Side-chain replacements in a nanobody against a Bacteroidota CoA-binding domain-containing protein

The surface covered by the nanobody ran from a group of loops bearing arginine and aromatic side chains to a partly hydrophobic helix near the end of the target chain. The target was a CoA-binding domain-containing protein from Bacteroidota, possibly a single domain of it.

Target sequence: MKDTTLVMGASENVQRYSNMAIRKLLSHNHKVKAFGIRGGEVEGVTIEKLPVHCDIIDTVTLYLNPTNQKPYYDYILGLKPRRVIFNPGTENSELQNLLKENNISFEEACTLVLLSTNQY

Starting nanobody (VHH) sequence: EVQLVESGGGVVQPGGSLRLSCAASGFTLSKVLTYWYRQAAGIERELIASITKRGKARYVDSVKGRFTISRDNSENTMYLQMNSLRAEDTGLYYCAALIPEPDDDFDDGMRQYWGQGTLVTVSS

Residues were numbered sequentially along each chain, without an antibody scheme. All structures were computed, and every outcome was a prediction from scoring a modeled interface, not a measurement.

In the starting design, binder Tyr35, Leu47, Ser50 and Arg58 gathered around Val113 of the target helix, while CDR3 reached target Arg16, Tyr17, Arg38, Pro88 and a patch around Phe35. This design served as the current lead until a candidate outranked it.

The replacement D105E in CDR3 was predicted to be harmless, but offered no advantage. Binder Asp105 had formed a salt bridge with target Arg38, whereas the longer glutamate only grazed Arg38, Asn65 and Asn68. That salt bridge therefore seemed to contribute little in this design.

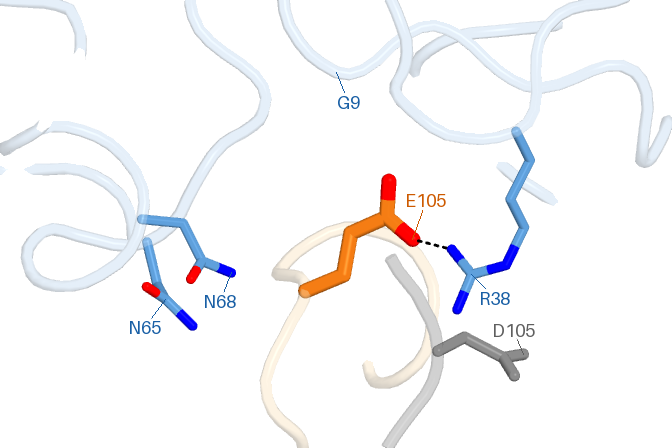
D105E near target Arg38, Asn65 and Asn68, with the old binder laid onto the new pose, the old side chain gray, the new one orange and target residues blue. Throughout, dashed lines are the polar contacts of just the one model drawn; the text counts only contacts that most of the models share.

A candidate combining R58Y in CDR2 with L98M in CDR3 scored about level with the current lead. Tyrosine lay against target Val113, Leu114 and Gln119 as arginine had, without the hydrogen bond to Gln119. Methionine kept leucine's contacts with target Tyr17 and Pro88. The preserved packing probably explained the tie, and neither replacement was kept.

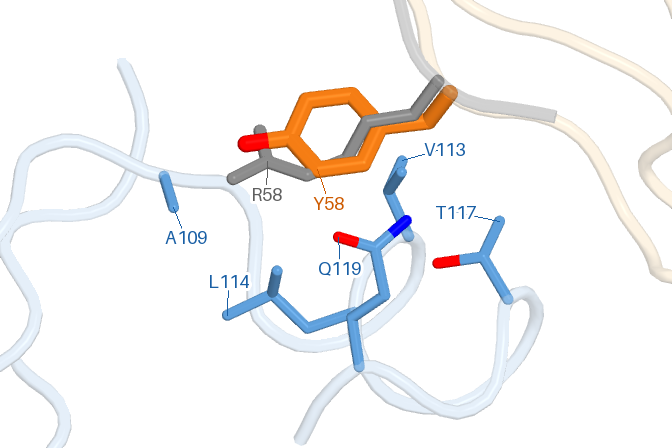
R58Y beside target Val113, Leu114, Thr117 and Gln119.

F106I in CDR3 left predicted binding essentially unchanged. Binder Phe106 had rested against target Phe35, Ile37, Leu64, Asn68 and Tyr72, but isoleucine met Arg16 instead. Binder Asp107 also lost its salt bridge to that arginine. The contacts did not explain why these losses cost so little.

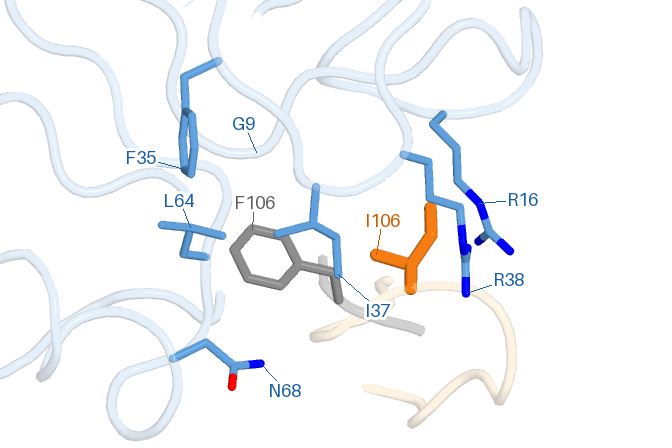
F106I with target Arg16, Phe35, Ile37, Leu64 and Asn68.

With R58K, the nanobody was predicted to bind worse. Binder Arg58 had covered target Val113 and Leu114 and hydrogen-bonded to Gln119, but the lysine candidate could not be placed reliably. Since lysine is also cationic, positive charge alone appeared insufficient here.

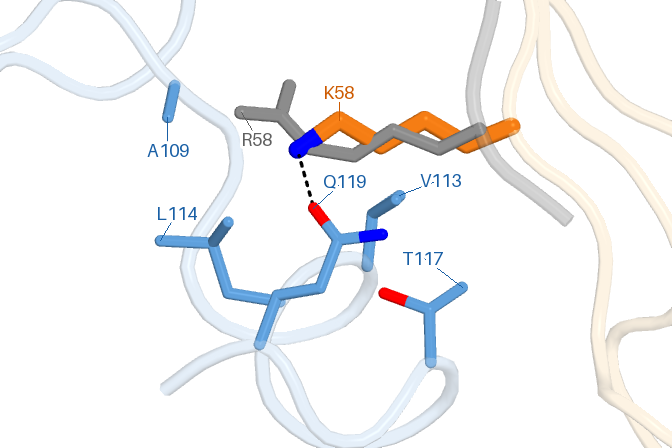
R58K near target Val113, Leu114 and Gln119.

The CDR3 pair F106W and M110I was neutral by the score. Tryptophan stayed on the patch around target Phe35, giving up Tyr72 while adding Gly9, Gly36 and a backbone hydrogen bond to Asn68. Isoleucine retained methionine's contact with target Pro88 and also reached Tyr17. Both sites seemed to accept other hydrophobic shapes, but the current lead stood.

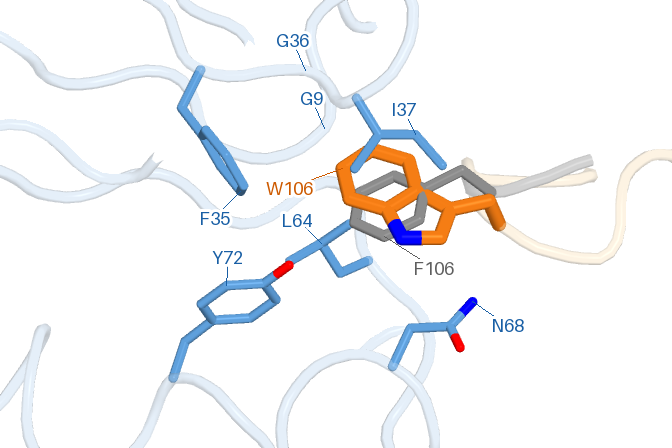
F106W among target Gly9, Phe35, Gly36, Ile37, Leu64 and Asn68.

R58V together with R111H in CDR3 was inferior by the score. Binder Arg111 had made no persistent target contact, whereas Arg58 had lain on the helix. A valine too short to cover that surface was a plausible cause, although no dependable pose emerged and the two effects could not be separated.

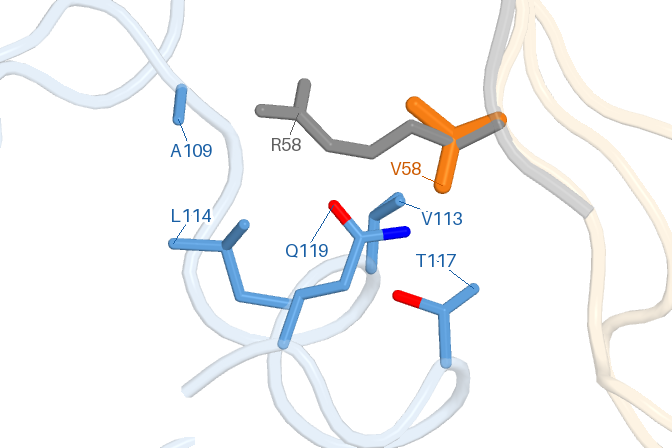
R58V alongside target Val113, Leu114 and Gln119.

R58G was predicted to be harmful. Glycine removed the entire side chain that had met target Val113, Leu114 and Gln119, and the binding geometry became uncertain. Lost packing, perhaps with a more flexible CDR2, could have accounted for the decline.

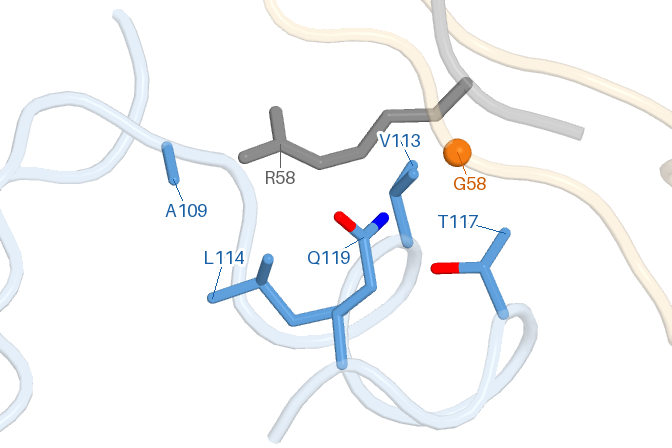
R58G with target Ala109, Val113, Leu114 and Gln119.

The candidate carrying L33K in CDR1 and R58M was predicted to bind worse. Binder Leu33 had touched target Pro88 and Cys110, a nonpolar setting ill suited to a charge, and methionine lacked the group through which arginine bonded to target Gln119. Either could have been responsible, and the model was too uncertain to show new contacts.

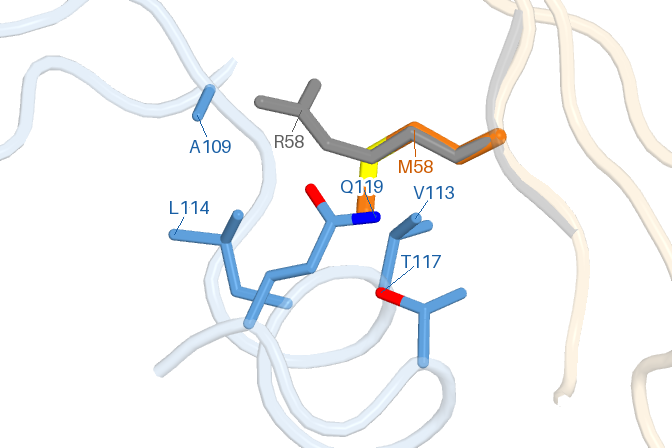
R58M near target Val113, Leu114 and Gln119, with the candidate laid onto the earlier design's pose.

Combining S50G in CDR2 with F106N was predicted to be harmful. Glycine removed the small side chain that had met target Val113, while asparagine replaced the ring on the largely hydrophobic Phe35 patch with a polar amide. No trustworthy pose was obtained, and the loss could not be assigned to either replacement.

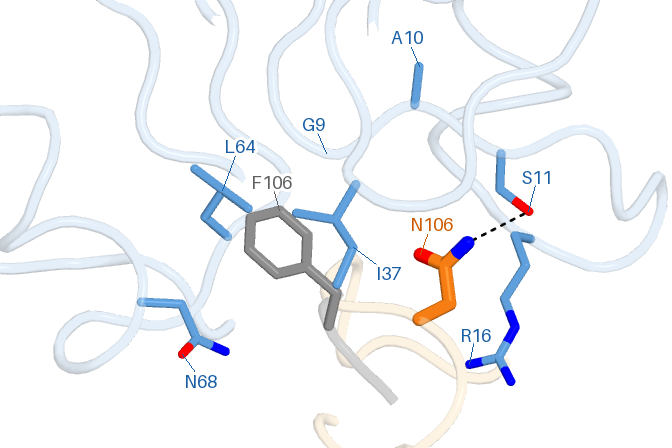
F106N with target Gly9, Arg16, Ile37, Leu64 and Asn68.

On its own, S50K was inferior to the current lead by the score. Binder Ser50 had sat directly against target Val113, where a long, charged side chain would probably be crowded and poorly solvated. This remained an inference because the candidate's placement was unresolved.

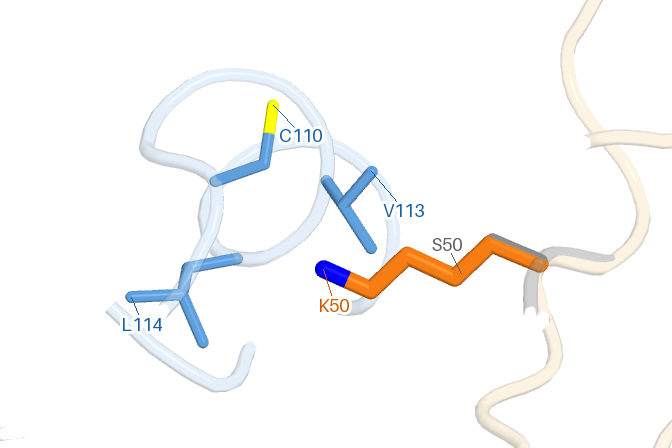
S50K near target Cys110, Val113 and Leu114, with the candidate laid onto the earlier design's pose.

Y59F in CDR2 made no appreciable difference to predicted binding and was not retained. Both rings only brushed target Thr117, although binder Arg58 now packed against that residue. The tyrosine hydroxyl appeared dispensable at this edge of the interface.

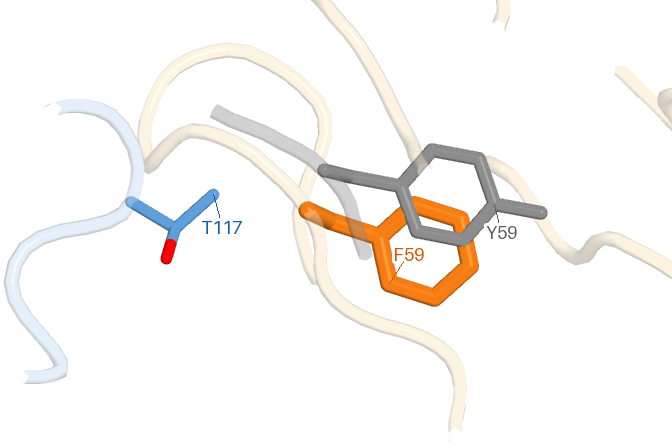
Y59F beside target Thr117.

With D108V in CDR3, the nanobody was predicted to bind far better. Aspartate had only skimmed the target here. Valine packed against target Tyr63, Leu64, Asn65 and Thr90, and its backbone hydrogen-bonded to Arg16 and to the backbone of Tyr63. Binder Pro100 gained contact with target Pro88 and Gly89, while binder Leu98, Asp107 and Gln112 lost some packing. A carboxylate is costly to bury, so a compact nonpolar side chain probably let the loop settle more closely. This candidate became the current lead.

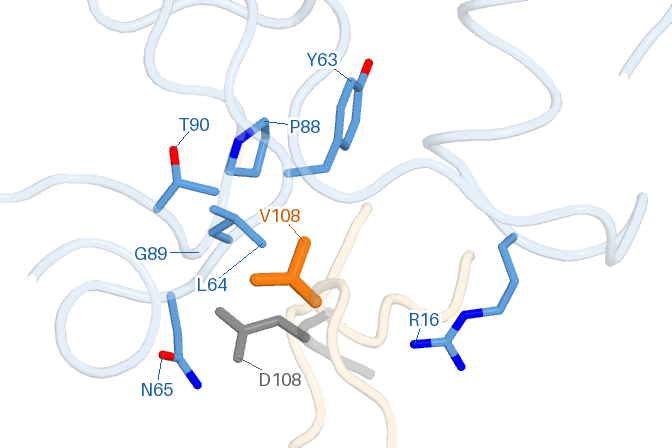
D108V among target Arg16, Tyr63, Leu64, Asn65 and Thr90.

M110A, made on the Val108 design, was predicted to be harmless but no better. Binder Met110 had by then touched target Tyr17, Tyr63 and Pro88, of which alanine kept only Tyr17. Binder Leu98 regained contact with Pro88, which may have offset the loss. Methionine stayed in place.

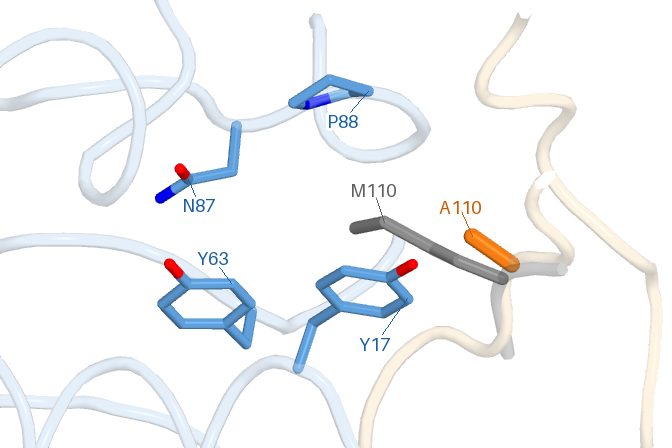
M110A near target Tyr17, Tyr63 and Pro88.

The CDR3 replacement G109N was predicted to be helpful. Glycine had scarcely reached target Arg16, whereas asparagine lay against it and formed a hydrogen bond. An amide oxygen is a good acceptor for arginine, and this pairing may have outweighed the loss of binder Pro100's contacts with target Pro88 and Gly89. Asn109 joined Val108 in the current lead.

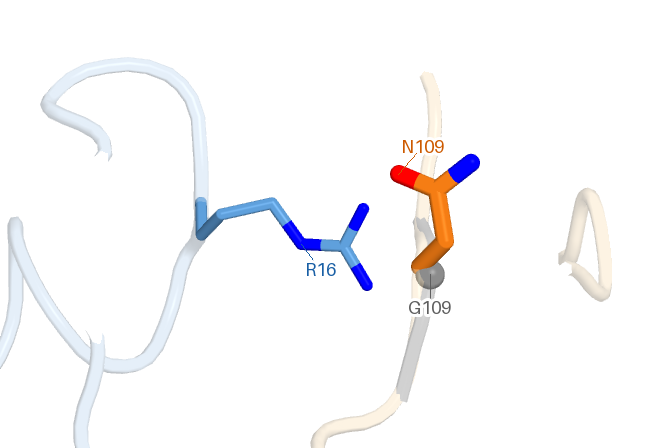
G109N beside target Arg16.

R58Y with M110L was superior by the score. Tyrosine gave up arginine's salt bridge to target Glu107 and hydrogen bond to Gln119, but kept the packing on Val113, Leu114 and Gln119 and extended it to Thr117. Leucine, like methionine, met target Tyr17 and Pro88, and binder Pro100 returned to target Gly89. Broader coverage of the helix or a less flexible side chain at position 110 could have helped. Neither was tested alone, and R58Y had earlier been part of a neutral pair. Both were carried forward.

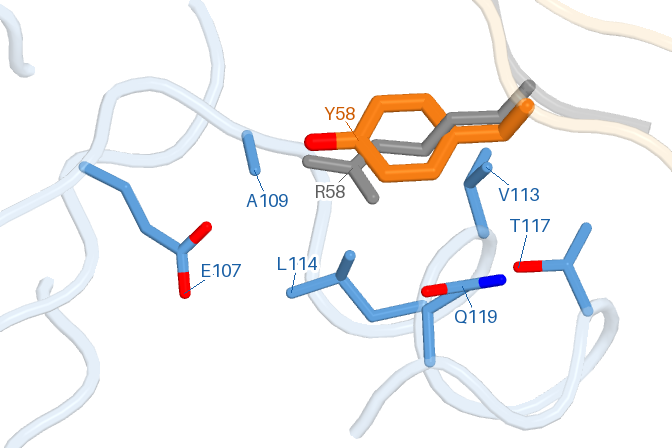
R58Y with target Glu107, Val113, Leu114, Thr117 and Gln119.

A candidate with F106W and L110Q was predicted to bind far worse. Tryptophan reproduced the contacts of phenylalanine. Glutamine stayed on target Tyr17 but exchanged packing on Pro88 for a hydrogen bond to its backbone, and binder Asp107 lost its bond to target Ser18. Since alanine had been tolerated at position 110, burying a polar amide seemed a likelier cost than lost packing, although tryptophan could also have contributed.

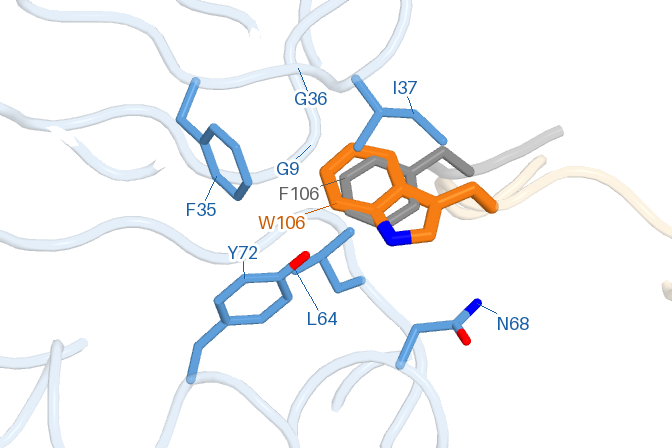
F106W among target Phe35, Ile37, Leu64, Asn68 and Tyr72.

Pairing F106W with V108D gave a candidate that was markedly inferior by the score. Tryptophan again preserved the contacts at its site. Aspartate kept valine's backbone hydrogen bonds and its contact with target Tyr63, but no longer packed on Leu64, Asn65 or Thr90. Bonds from binder Asp105 to target Arg38 and from binder Asp107 to target Ser18 also disappeared. Although confounded by F106W, the result agreed with the isolated D108V comparison in favoring valine.

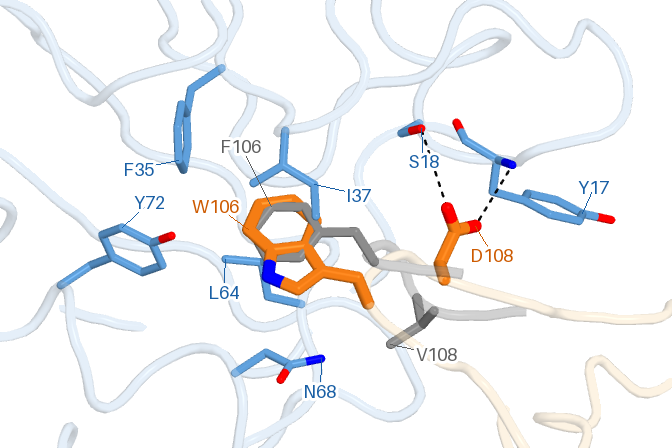
F106W and V108D with target Tyr17, Ser18, Phe35, Leu64 and Asn68.

The CDR3 replacements D107H and V108Y were together predicted to be very harmful. Histidine bonded to the backbone of target Ala10 but lacked aspartate's salt bridge to Arg16 and hydrogen bond to Ser18. Tyrosine packed on target Tyr63, Leu64, Pro88 and Thr90 and bonded to the Pro88 backbone, yet valine's backbone bonds to Arg16 and Tyr63 were gone. The lost charge, a ring large enough to displace the loop, or both could have caused the drop.

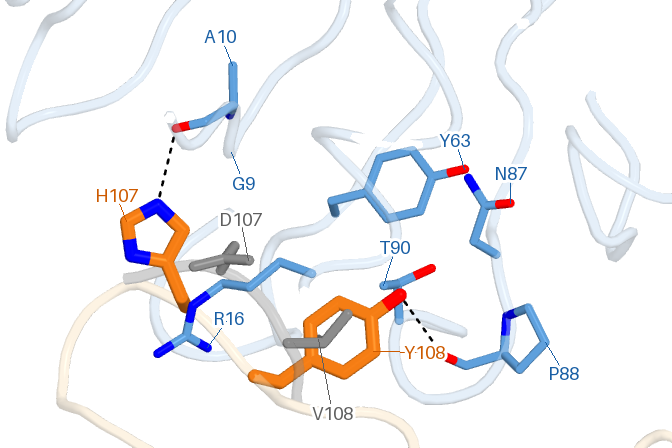
V108Y and D107H with target Ala10, Arg16, Tyr63, Pro88 and Thr90.

The best design overall carried R58Y, D108V, G109N and M110L. It was predicted to bind far better than the starting nanobody, and its interface was modeled with confidence.

Final sequence: EVQLVESGGGVVQPGGSLRLSCAASGFTLSKVLTYWYRQAAGIERELIASITKRGKAYYVDSVKGRFTISRDNSENTMYLQMNSLRAEDTGLYYCAALIPEPDDDFDVNLRQYWGQGTLVTVSS

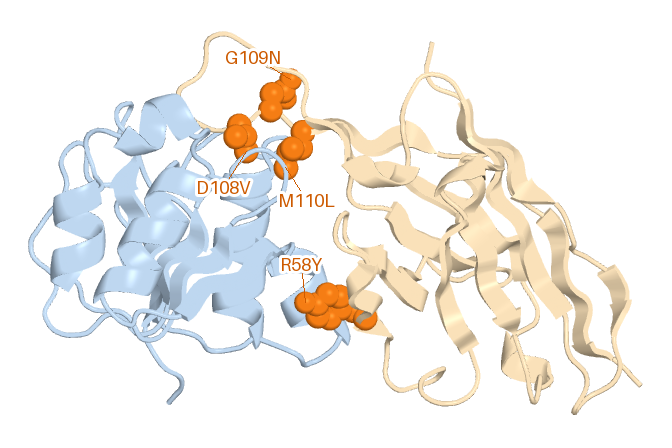
The final complex, with the target pale blue, the binder pale orange and side chains that differ from the start as orange spheres.

Taken together, the predictions favored a CDR3 seated closely against the target loops. The clearest preference was for compact, nonpolar valine at binder position 108, against target Tyr63, Leu64, Asn65 and Thr90. Asparagine at binder position 109 helped on its own, apparently as a partner for target Arg16, which also formed salt bridges with binder Asp103, Asp105 and Asp107. Binder position 106, on the Phe35 patch, and position 110, beside target Tyr17 and Pro88, accepted several nonpolar side chains, with phenylalanine and leucine in the best design.

Along the target helix, the predictions favored a large, flat-ended side chain at binder position 58, either tyrosine or arginine, with small Ser50 and hydrophobic Leu33 retained nearby. They argued directly against lysine or glycine at binder position 58, lysine at 50 and aspartate at 108. Less certainly, because the evidence came from paired replacements, they also disfavored polar amides at 106 or 110, a bulky ring at 108, a charge at 33 and loss of the acid at 107.